User: Which surface of the target does this binder cover? The target is a DUF4326 domain-containing protein from Phaeodactylibacter sp., and the binder is a nanobody. Both chains are numbered sequentially from their first residue, not by an antibody scheme.
Target sequence: MPKRIHRKTRYTKLPEGAVLVTRGSRWGNPFRLVEHGGEYTREESIRLYREYIIKKIREEPERYDLSLLRGKDLACSCKLEELCHGDVLLELANGPAFA
Starting nanobody sequence: DVQLVESGGGLVQAGGSLRLSCAASGFTLSDYSMYWGRQAPGKGREWVSGIYAFSDVTAYASSVKGRFTISRDNAKNTLYLQMNNLKPEDTALYYCVKYSFRRDKYSGPVEFSFYWGQGTQVTVSS

Predicted structure:
């Protein structure tokens, strides 16, 4: 079952096939948390990310192709006990695929 | 308790239309991605259409795109599939499906699952 991976540092070795969804990737969350110098609570950031990424998938389907994430562990800097944009990506990527 | 009750199936001539309904109870329909699936005789299940949680963004299998329209009525907690220009190959048992995605803050693992209704039969004669 696909899961989130907490990447403690940039030196942490990831399992084979895991995908980085950190801020530097196309999957990054642009809605920065207050604790990281942004203006959003975690709940607000995740809500905004969901709207944002669904729009990206619709508008740029080749760049934001969920098949690239389907069935894969997703790595980010968030602790596993915290909700993050990686949870949104797990939800969307592992839902139904249409032929 | 989660319940999905499909209705609106029946026998229809090729070229005709049907509107399927799925009455949902035990949860708020718009909080979940919802789908229509179908199973033709002697074949596996396939995904037909979906509508994403907290949005009006929809998706369709290529075989039905332009002919079928998924929608929901949040006030009635009901999902719909409008099926136009029906073809014999659309003959199938049609299912309303709830996609559950859940992550427990304290445990960290994710759960996702599909809850399927009992289905409503659509038969398209030539």
């Amino acid at each position: 079952m696909p899961k989130r991976i907490h990447r403690k540092t940039r030196y942490t070795k990831l399992p084979e096939g895991a995908v980085l969804v950190t801020r530097g990737s196309r999957w990054g969350n642009p809605f920065r948390l207050v604790e990281h110098g942004g203006e959003y609570t975690r709940e607000e950031s995740i809500r905004l990310y969901r709207e944002y990424i669904i729009k990206k998938i619709r508008e740029e389907p080749e760049r934001y192709d969920l098949s690239l994430l389907r069935g894969k562990d997703l790595a980010c800097s968030c602790k596993l006990e915290e909700l993050c944009h990686g949870d949104v990506l797990l939800e969307l990527a592992n839902g139904p695929a249409f032929a | 308790d989660v319940q999905l009750v499909e209705s609106g199936g029946g026998l229809v001539q090729a070229g005709g239309s049907l509107r399927l309904s799925c009455a949902a109870s035990g949860f708020t329909l718009s909080d979940y991605s919802m789908y229509w699936g179908r199973q033709a005789p002697g074949k596996g299940r396939e995904w037909v259409s979906g509508i994403y949680a907290f949005s009006d963004v929809t998706a369709y299998a290529s075989s039905v795109k332009g002919r079928f329209t998924i929608s929901r009525d949040n006030a009635k907690n009901t999902l719909y599939l409008q099926m136009n220009n029906l073809k014999p190959e659309d003959t199938a048992l049609y299912y309303c499906v709830k996609y559950s995605f859940r992550r427990d803050k304290y445990s960290g693992p994710v759960e996702f699952s599909f809850y399927w209704g009992q289905g409503t039969q659509v038969t398209v004669s030539s």

Model: It covers a surface built from separate stretches of the target: the N-terminal end (M1 to R4), a helix carrying R50, E51, I54, K55 and R58, the L80 to E82 loop, a second helix from D87 through N94, and the C-terminal tail from G95 to A99. That mixes greasy patches, such as I54, L90, L92 and F98, with charges of both signs and exposed backbone. In the starting model, the binder's Y35, W47 and A59 lie against F98, Y52 and V57 meet I54, and the long CDR3 loop reaches the N-terminus, the second helix and the start of the tail. These structures and verdicts on binding all come from prediction; nobody has measured them.

User: Begin with R103 in the binder's CDR3. If the swap is R103N, is the variant likely to gain or lose affinity for the target?

Model: It is predicted to lose affinity, so the baseline stays as it is. R103's side chain forms a salt bridge with the target's D87 and hydrogen-bonds to the backbone of L80 and E82, despite having the like charge of R4 nearby. N103 keeps no steady target contact. Binder residue Y99 also loses its hydrogen bonds to the backbone of E91 and G95, while Y35 gains one to E91. The likely reason is charge: asparagine is neutral and cannot replace the salt bridge.

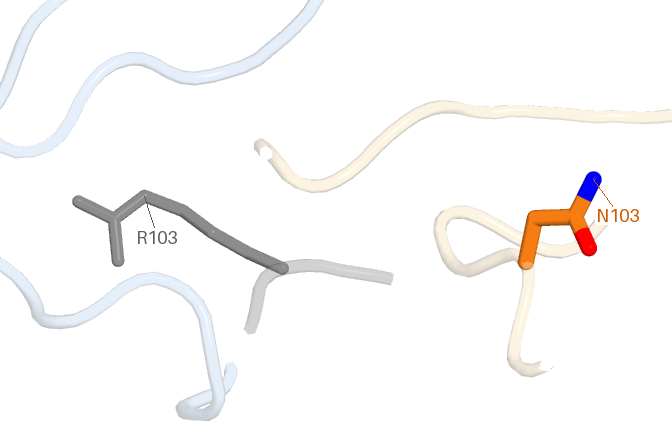
R103N, with the old side chain in gray and the new one in orange, the old binder laid onto the new pose; no target residue is close enough to be drawn in blue. Here and below, any dashes link polar atoms that lie close in one sampled model; the text follows the consensus of the predictions, so the two can differ.

User: Next is a double swap in CDR3, Y99F with F112Y. Beneficial, detrimental or neutral?

Model: Detrimental, by prediction, and the baseline is unchanged. F99 still packs against the target's E91 and G95, but without tyrosine's hydroxyl its side chain no longer hydrogen-bonds to their backbone. Y112 keeps M1 and N94 but gives up F112's contact with P2. The lost hydrogen bonds are a plausible cause, though the pair was changed together and neither swap can be blamed alone.

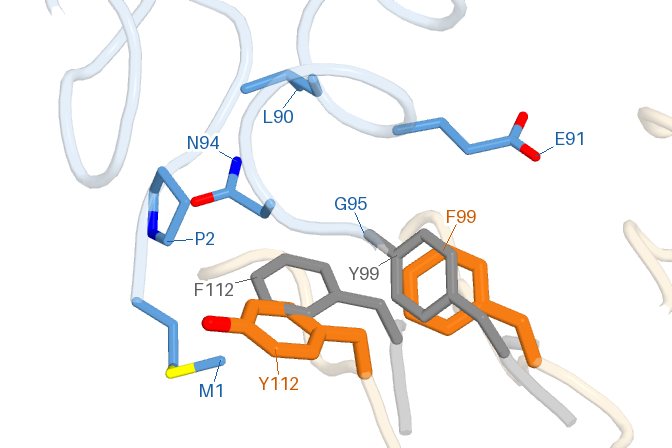
Y99F and F112Y, with target residues M1, P2, L90, E91, N94 and G95.

User: Now G50L, at the start of CDR2. Would it disrupt binding to the target?

Model: No, predicted binding looks undisturbed, and with no improvement the baseline stands. G50 only grazes the target's F98, whereas L50 packs against it, and A61 joins in. In exchange, S62 loses its hydrogen bonds with A99, and F114 loses its contact with G95. The extra greasy contact and these losses may roughly cancel.

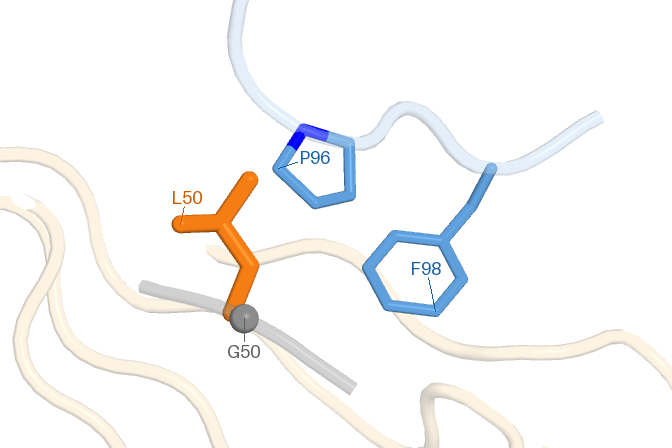
G50L, with target residues P96 and F98.

User: R102 sits beside R103 in CDR3. Does R102S weaken or strengthen the association with the target?

Model: It strengthens it, according to the prediction, and S102 joins the baseline. Neither R102 nor S102 has a steady target contact, so the gain isn't a direct one. The visible change is elsewhere in the loop, where G108 picks up a backbone-to-backbone hydrogen bond with the target's R4. Why the swap would bring that about, the contacts don't say.

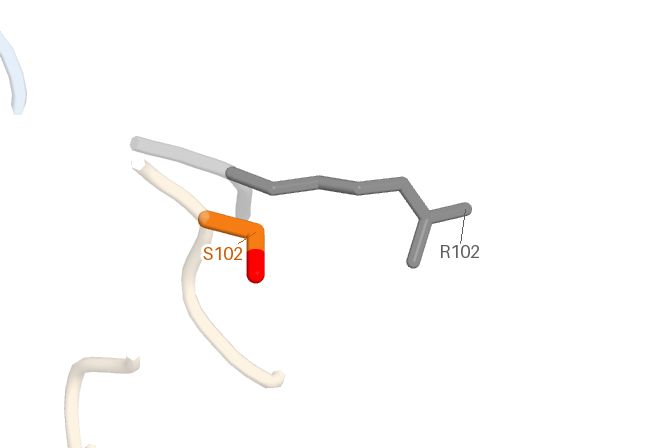
R102S, with no target residue close enough to be drawn.

User: With S102 in place, take E111L and F112T together, near the end of CDR3. Is affinity likely to rise or fall?

Model: It is likely to fall, and the predicted drop is large, so both swaps are left out. In the baseline, E111 just brushes the target's M1, while F112 packs on M1 and N94. The model can't place the double variant reliably, so there are no new contacts to compare. Threonine is smaller and more polar than phenylalanine, which may cost greasy contact, but the two swaps' effects can't be separated.

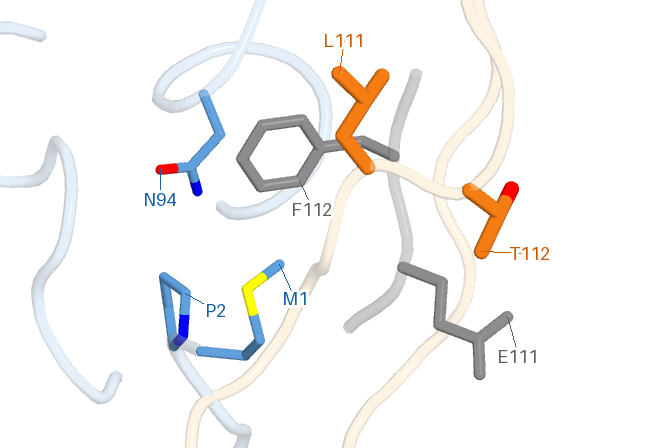
E111L and F112T, the variant laid onto the earlier design's pose, with target residues M1, P2 and N94.

User: Back to CDR2, with S55V. Which label fits: beneficial, detrimental or neutral?

Model: Beneficial, by prediction, and V55 enters the baseline. S55 makes only marginal contact with the target's E51; V55 packs against both R50 and E51. R103 also regains its side-chain hydrogen bond to the backbone of E82, while K105 loses its contact with E81. Valine's larger, greasier side chain probably covers more of the helix, even beside charged residues.

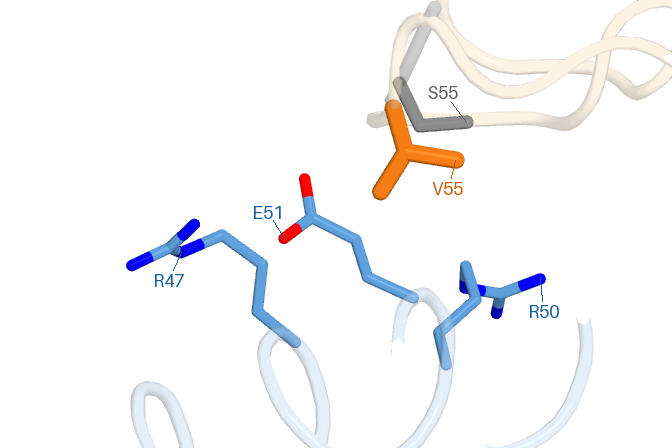
S55V, with target residues R47, R50 and E51.

User: The baseline now has S102 and V55. Would R103N disrupt binding in this setting?

Model: Yes, binding is predicted to be disrupted, and severely; R103 stays. Here the arginine contacts R4 and D87, keeps its salt bridge with D87, and hydrogen-bonds to the backbone of L80 and E82. With N103, the prediction settles on no dependable arrangement. As before, the shorter, neutral side chain can't supply the positive charge that D87 pairs with, which is the likeliest reason.

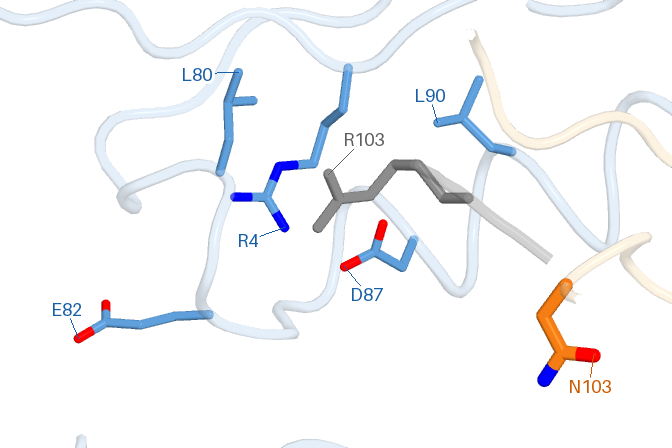
R103N on the later baseline, the variant laid onto the earlier design's pose, with target residues R4, L80, E82, D87 and L90.

User: What about F114P, at the far end of CDR3? Does it weaken or strengthen the association?

Model: It weakens it, with a large predicted loss, so F114 remains. F114 lies against the target's G95 and P96, where the tail begins. The P114 variant has no trustworthy predicted pose. Proline lacks the aromatic ring that covers those two residues, a reasonable though unproven explanation.

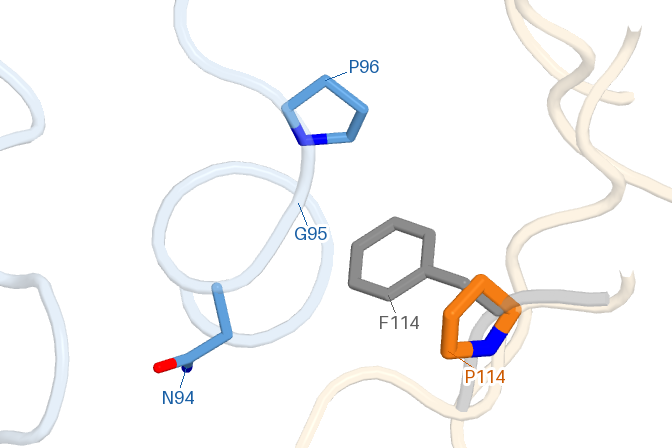
F114P, the variant laid onto the earlier design's pose, with target residues N94, G95 and P96.

User: F54 is in CDR2, next to V55. Is F54Q likely to gain or lose affinity?

Model: Likely neither; predicted affinity about holds, and F54 is kept. F54 has only a glancing contact with the target's R50, and Q54 has no steady contact at all. With so little to lose, a flat result is unsurprising.

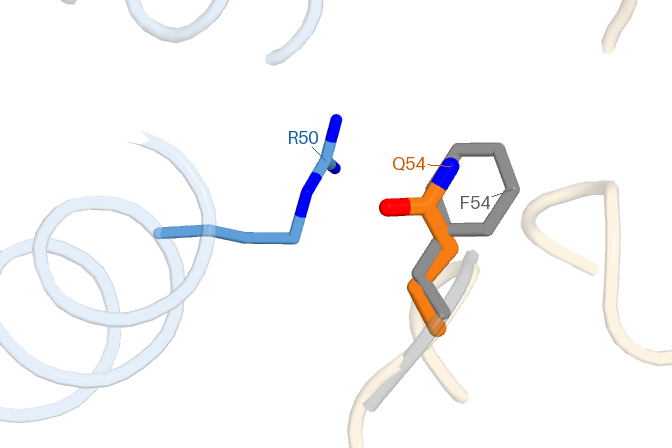
F54Q, with target residue R50.

User: Then try a different residue there, along with a change in CDR3: F54Y plus Y99F. Beneficial, detrimental or neutral?

Model: Detrimental, by prediction, and neither swap is adopted. Y54 gains a hydrogen bond from its own backbone to the target's R47, and S33 gains one to E91. F99 still packs on E91 and G95 but loses the side-chain hydrogen bonds to their backbone. Those missing bonds are again a likely cost, although this pair doesn't isolate them.

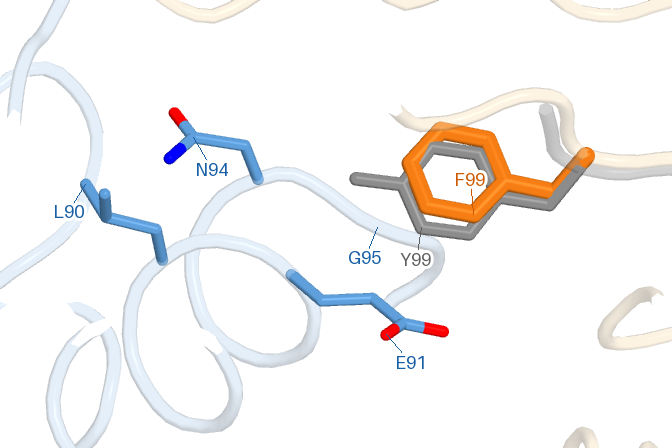
Y99F from the F54Y and Y99F design, with target residues L90, E91, N94 and G95.

User: Another pair: V57I in CDR2 and P109E in CDR3. Would this disrupt binding?

Model: No, it is predicted to enhance binding, and I57 and E109 both enter the baseline. V57 packs on the target's I54 alone, while I57 reaches E51, I54 and K55. P109 packs on K3, but E109 only skims P2 and K3. V55 loses its contact with R50, and K105 loses a backbone hydrogen bond with E81. Isoleucine's extra bulk offers a simple reason for the gain, but E109 puts a negative charge near K3, and the credit can't be divided.

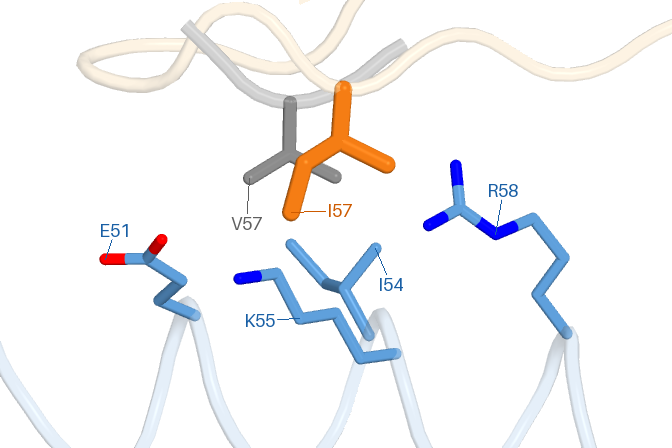
V57I from the V57I and P109E design, with target residues E51, I54, K55 and R58.

User: On that baseline, change Y99 alone, to serine. Does Y99S weaken or strengthen the association?

Model: It weakens it, and the predicted loss is large, so Y99 stays. Y99 both packs on the target's E91 and G95 and hydrogen-bonds to their backbone; S99 has no steady contact. F112 also loses M1, and F114 loses G95. Serine is probably too small to fill the space the aromatic ring occupied.

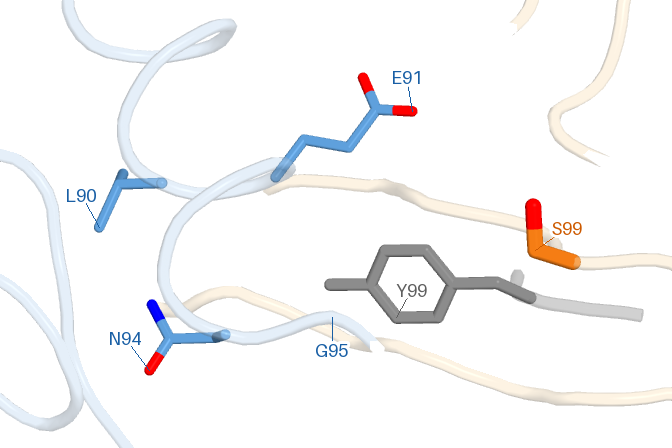
Y99S, with target residues L90, E91, N94 and G95.

User: Histidine keeps a ring. Is Y99H likely to gain or lose affinity?

Model: It is likely to lose affinity, though the predicted drop is smaller than with serine. The baseline is unchanged. H99 still packs on E91 but loses G95 and both hydrogen bonds to the target's backbone. S33 gains a hydrogen bond to E91, which evidently doesn't make up the difference. A ring alone seems to be only part of what this position needs.

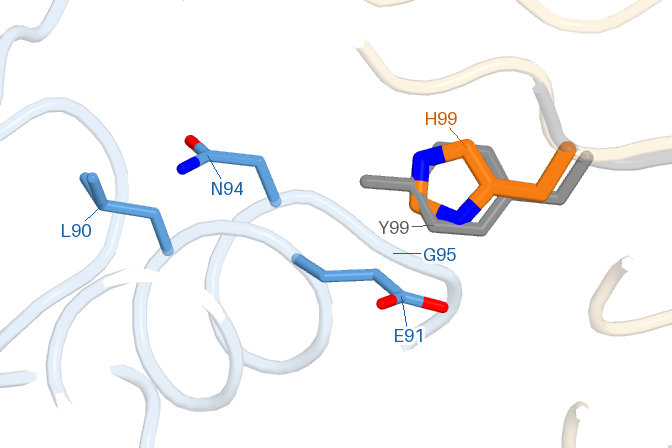
Y99H, with target residues L90, E91, N94 and G95.

User: Add a second CDR3 change to that one: Y99H with F101N. What label does the pair get?

Model: Detrimental, by a wide predicted margin, so both original residues stay. H99 behaves as it did alone. F101 packs on the target's L90 and E91, while N101 barely reaches E91. I57, V110 and F112 each lose a contact too. Since Y99H alone is predicted to cost less, adding F101N appears to deepen the loss, probably because a polar side chain suits L90 poorly.

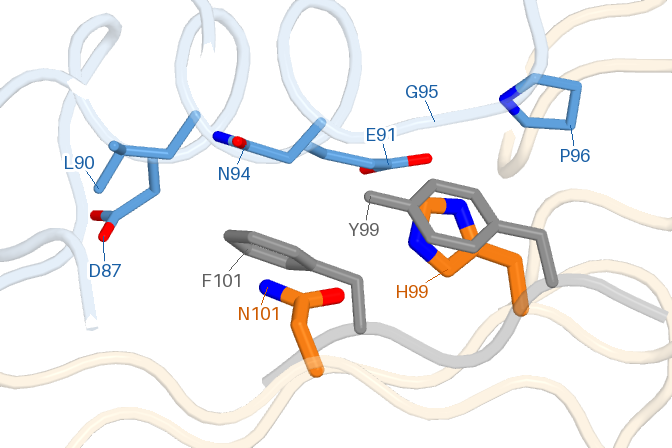
Y99H and F101N, with target residues D87, L90, E91, N94, G95 and P96.

User: Now V110N with F112L, still in CDR3. Would the pair disrupt binding?

Model: Yes, severe disruption is predicted, and neither swap is kept. V110 packs on the target's P2 and L90 and shares a backbone-to-backbone hydrogen bond with P2; F112 packs on M1 and N94. The variant can't be positioned with any confidence. Polar N110 is a poor match for greasy P2 and L90, a possible cause, but F112L changed at the same time.

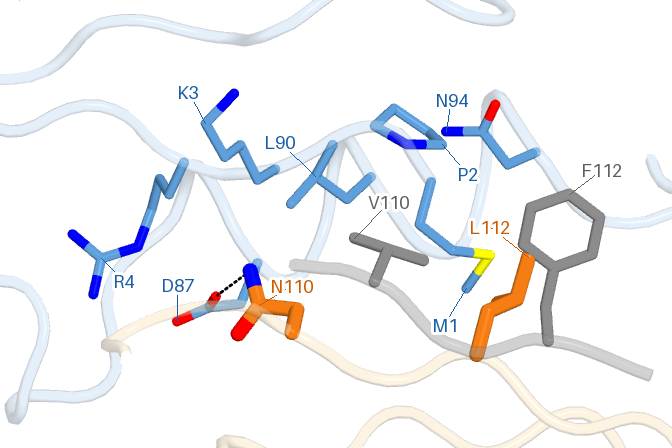
V110N and F112L, with target residues M1, P2, K3, R4, D87, L90 and N94.

User: So take F112 by itself, as F112I. Does it weaken or strengthen the association?

Model: It does neither, by prediction, and F112 is retained. I112 touches M1 and N94 only lightly, and F114 loses G95, but Y99 gains contact with P96. Isoleucine is still greasy, which may be enough here; the position doesn't seem to demand an aromatic ring.

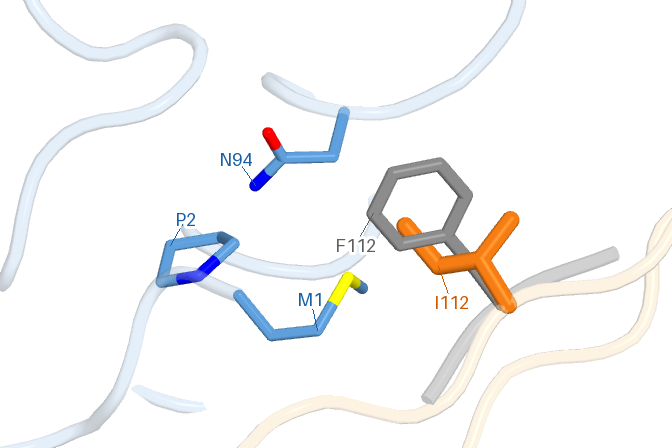
F112I, with target residues M1, P2 and N94.

User: Which design ends up best, and how does it compare with the start?

Model: The best is the baseline carrying S55V, V57I, R102S and P109E, with a large predicted improvement over the starting nanobody and a confidently modelled interface.
Final nanobody sequence: DVQLVESGGGLVQAGGSLRLSCAASGFTLSDYSMYWGRQAPGKGREWVSGIYAFVDITAYASSVKGRFTISRDNAKNTLYLQMNNLKPEDTALYYCVKYSFSRDKYSGEVEFSFYWGQGTQVTVSS

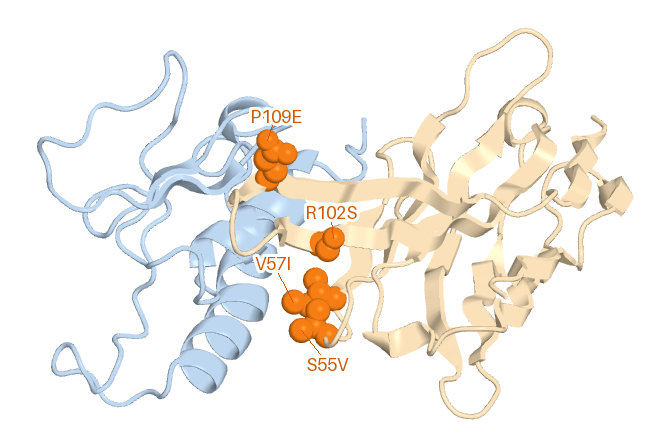
The whole final complex, target in pale blue and binder in pale orange, with the side chains that differ from the start as orange spheres.

User: What, then, does this target want from a binder?

Model: The predictions favor a CDR3 anchored at several points. Position 103 wants arginine, whose positive charge pairs with D87; asparagine fails there on both baselines. Position 99 wants tyrosine, which combines a ring with hydrogen bonds to the backbone of E91 and G95. Serine and histidine each lose ground alone, and phenylalanine does so only in pairs, so its own cost is less certain.

Greasy side chains are favored at 101 and 110, facing L90, though the polar swaps there were seen only in company. F114 suits G95 and P96, and proline should be avoided. Position 112 accepts isoleucine as well as phenylalanine; its other swaps came paired with changes elsewhere, so they don't settle what it rejects.

In CDR2, valine at 55 is favored over serine against the R50 and E51 helix. Isoleucine at 57 looks promising, but its gain is shared with E109. Positions 50 and 54 offer little: leucine at 50 and glutamine at 54 leave the prediction flat. At 102, serine is favored over arginine, though for no clear contact reason. Y35, W47 and A59 cover F98 throughout the baselines but were never varied, so their importance is untested.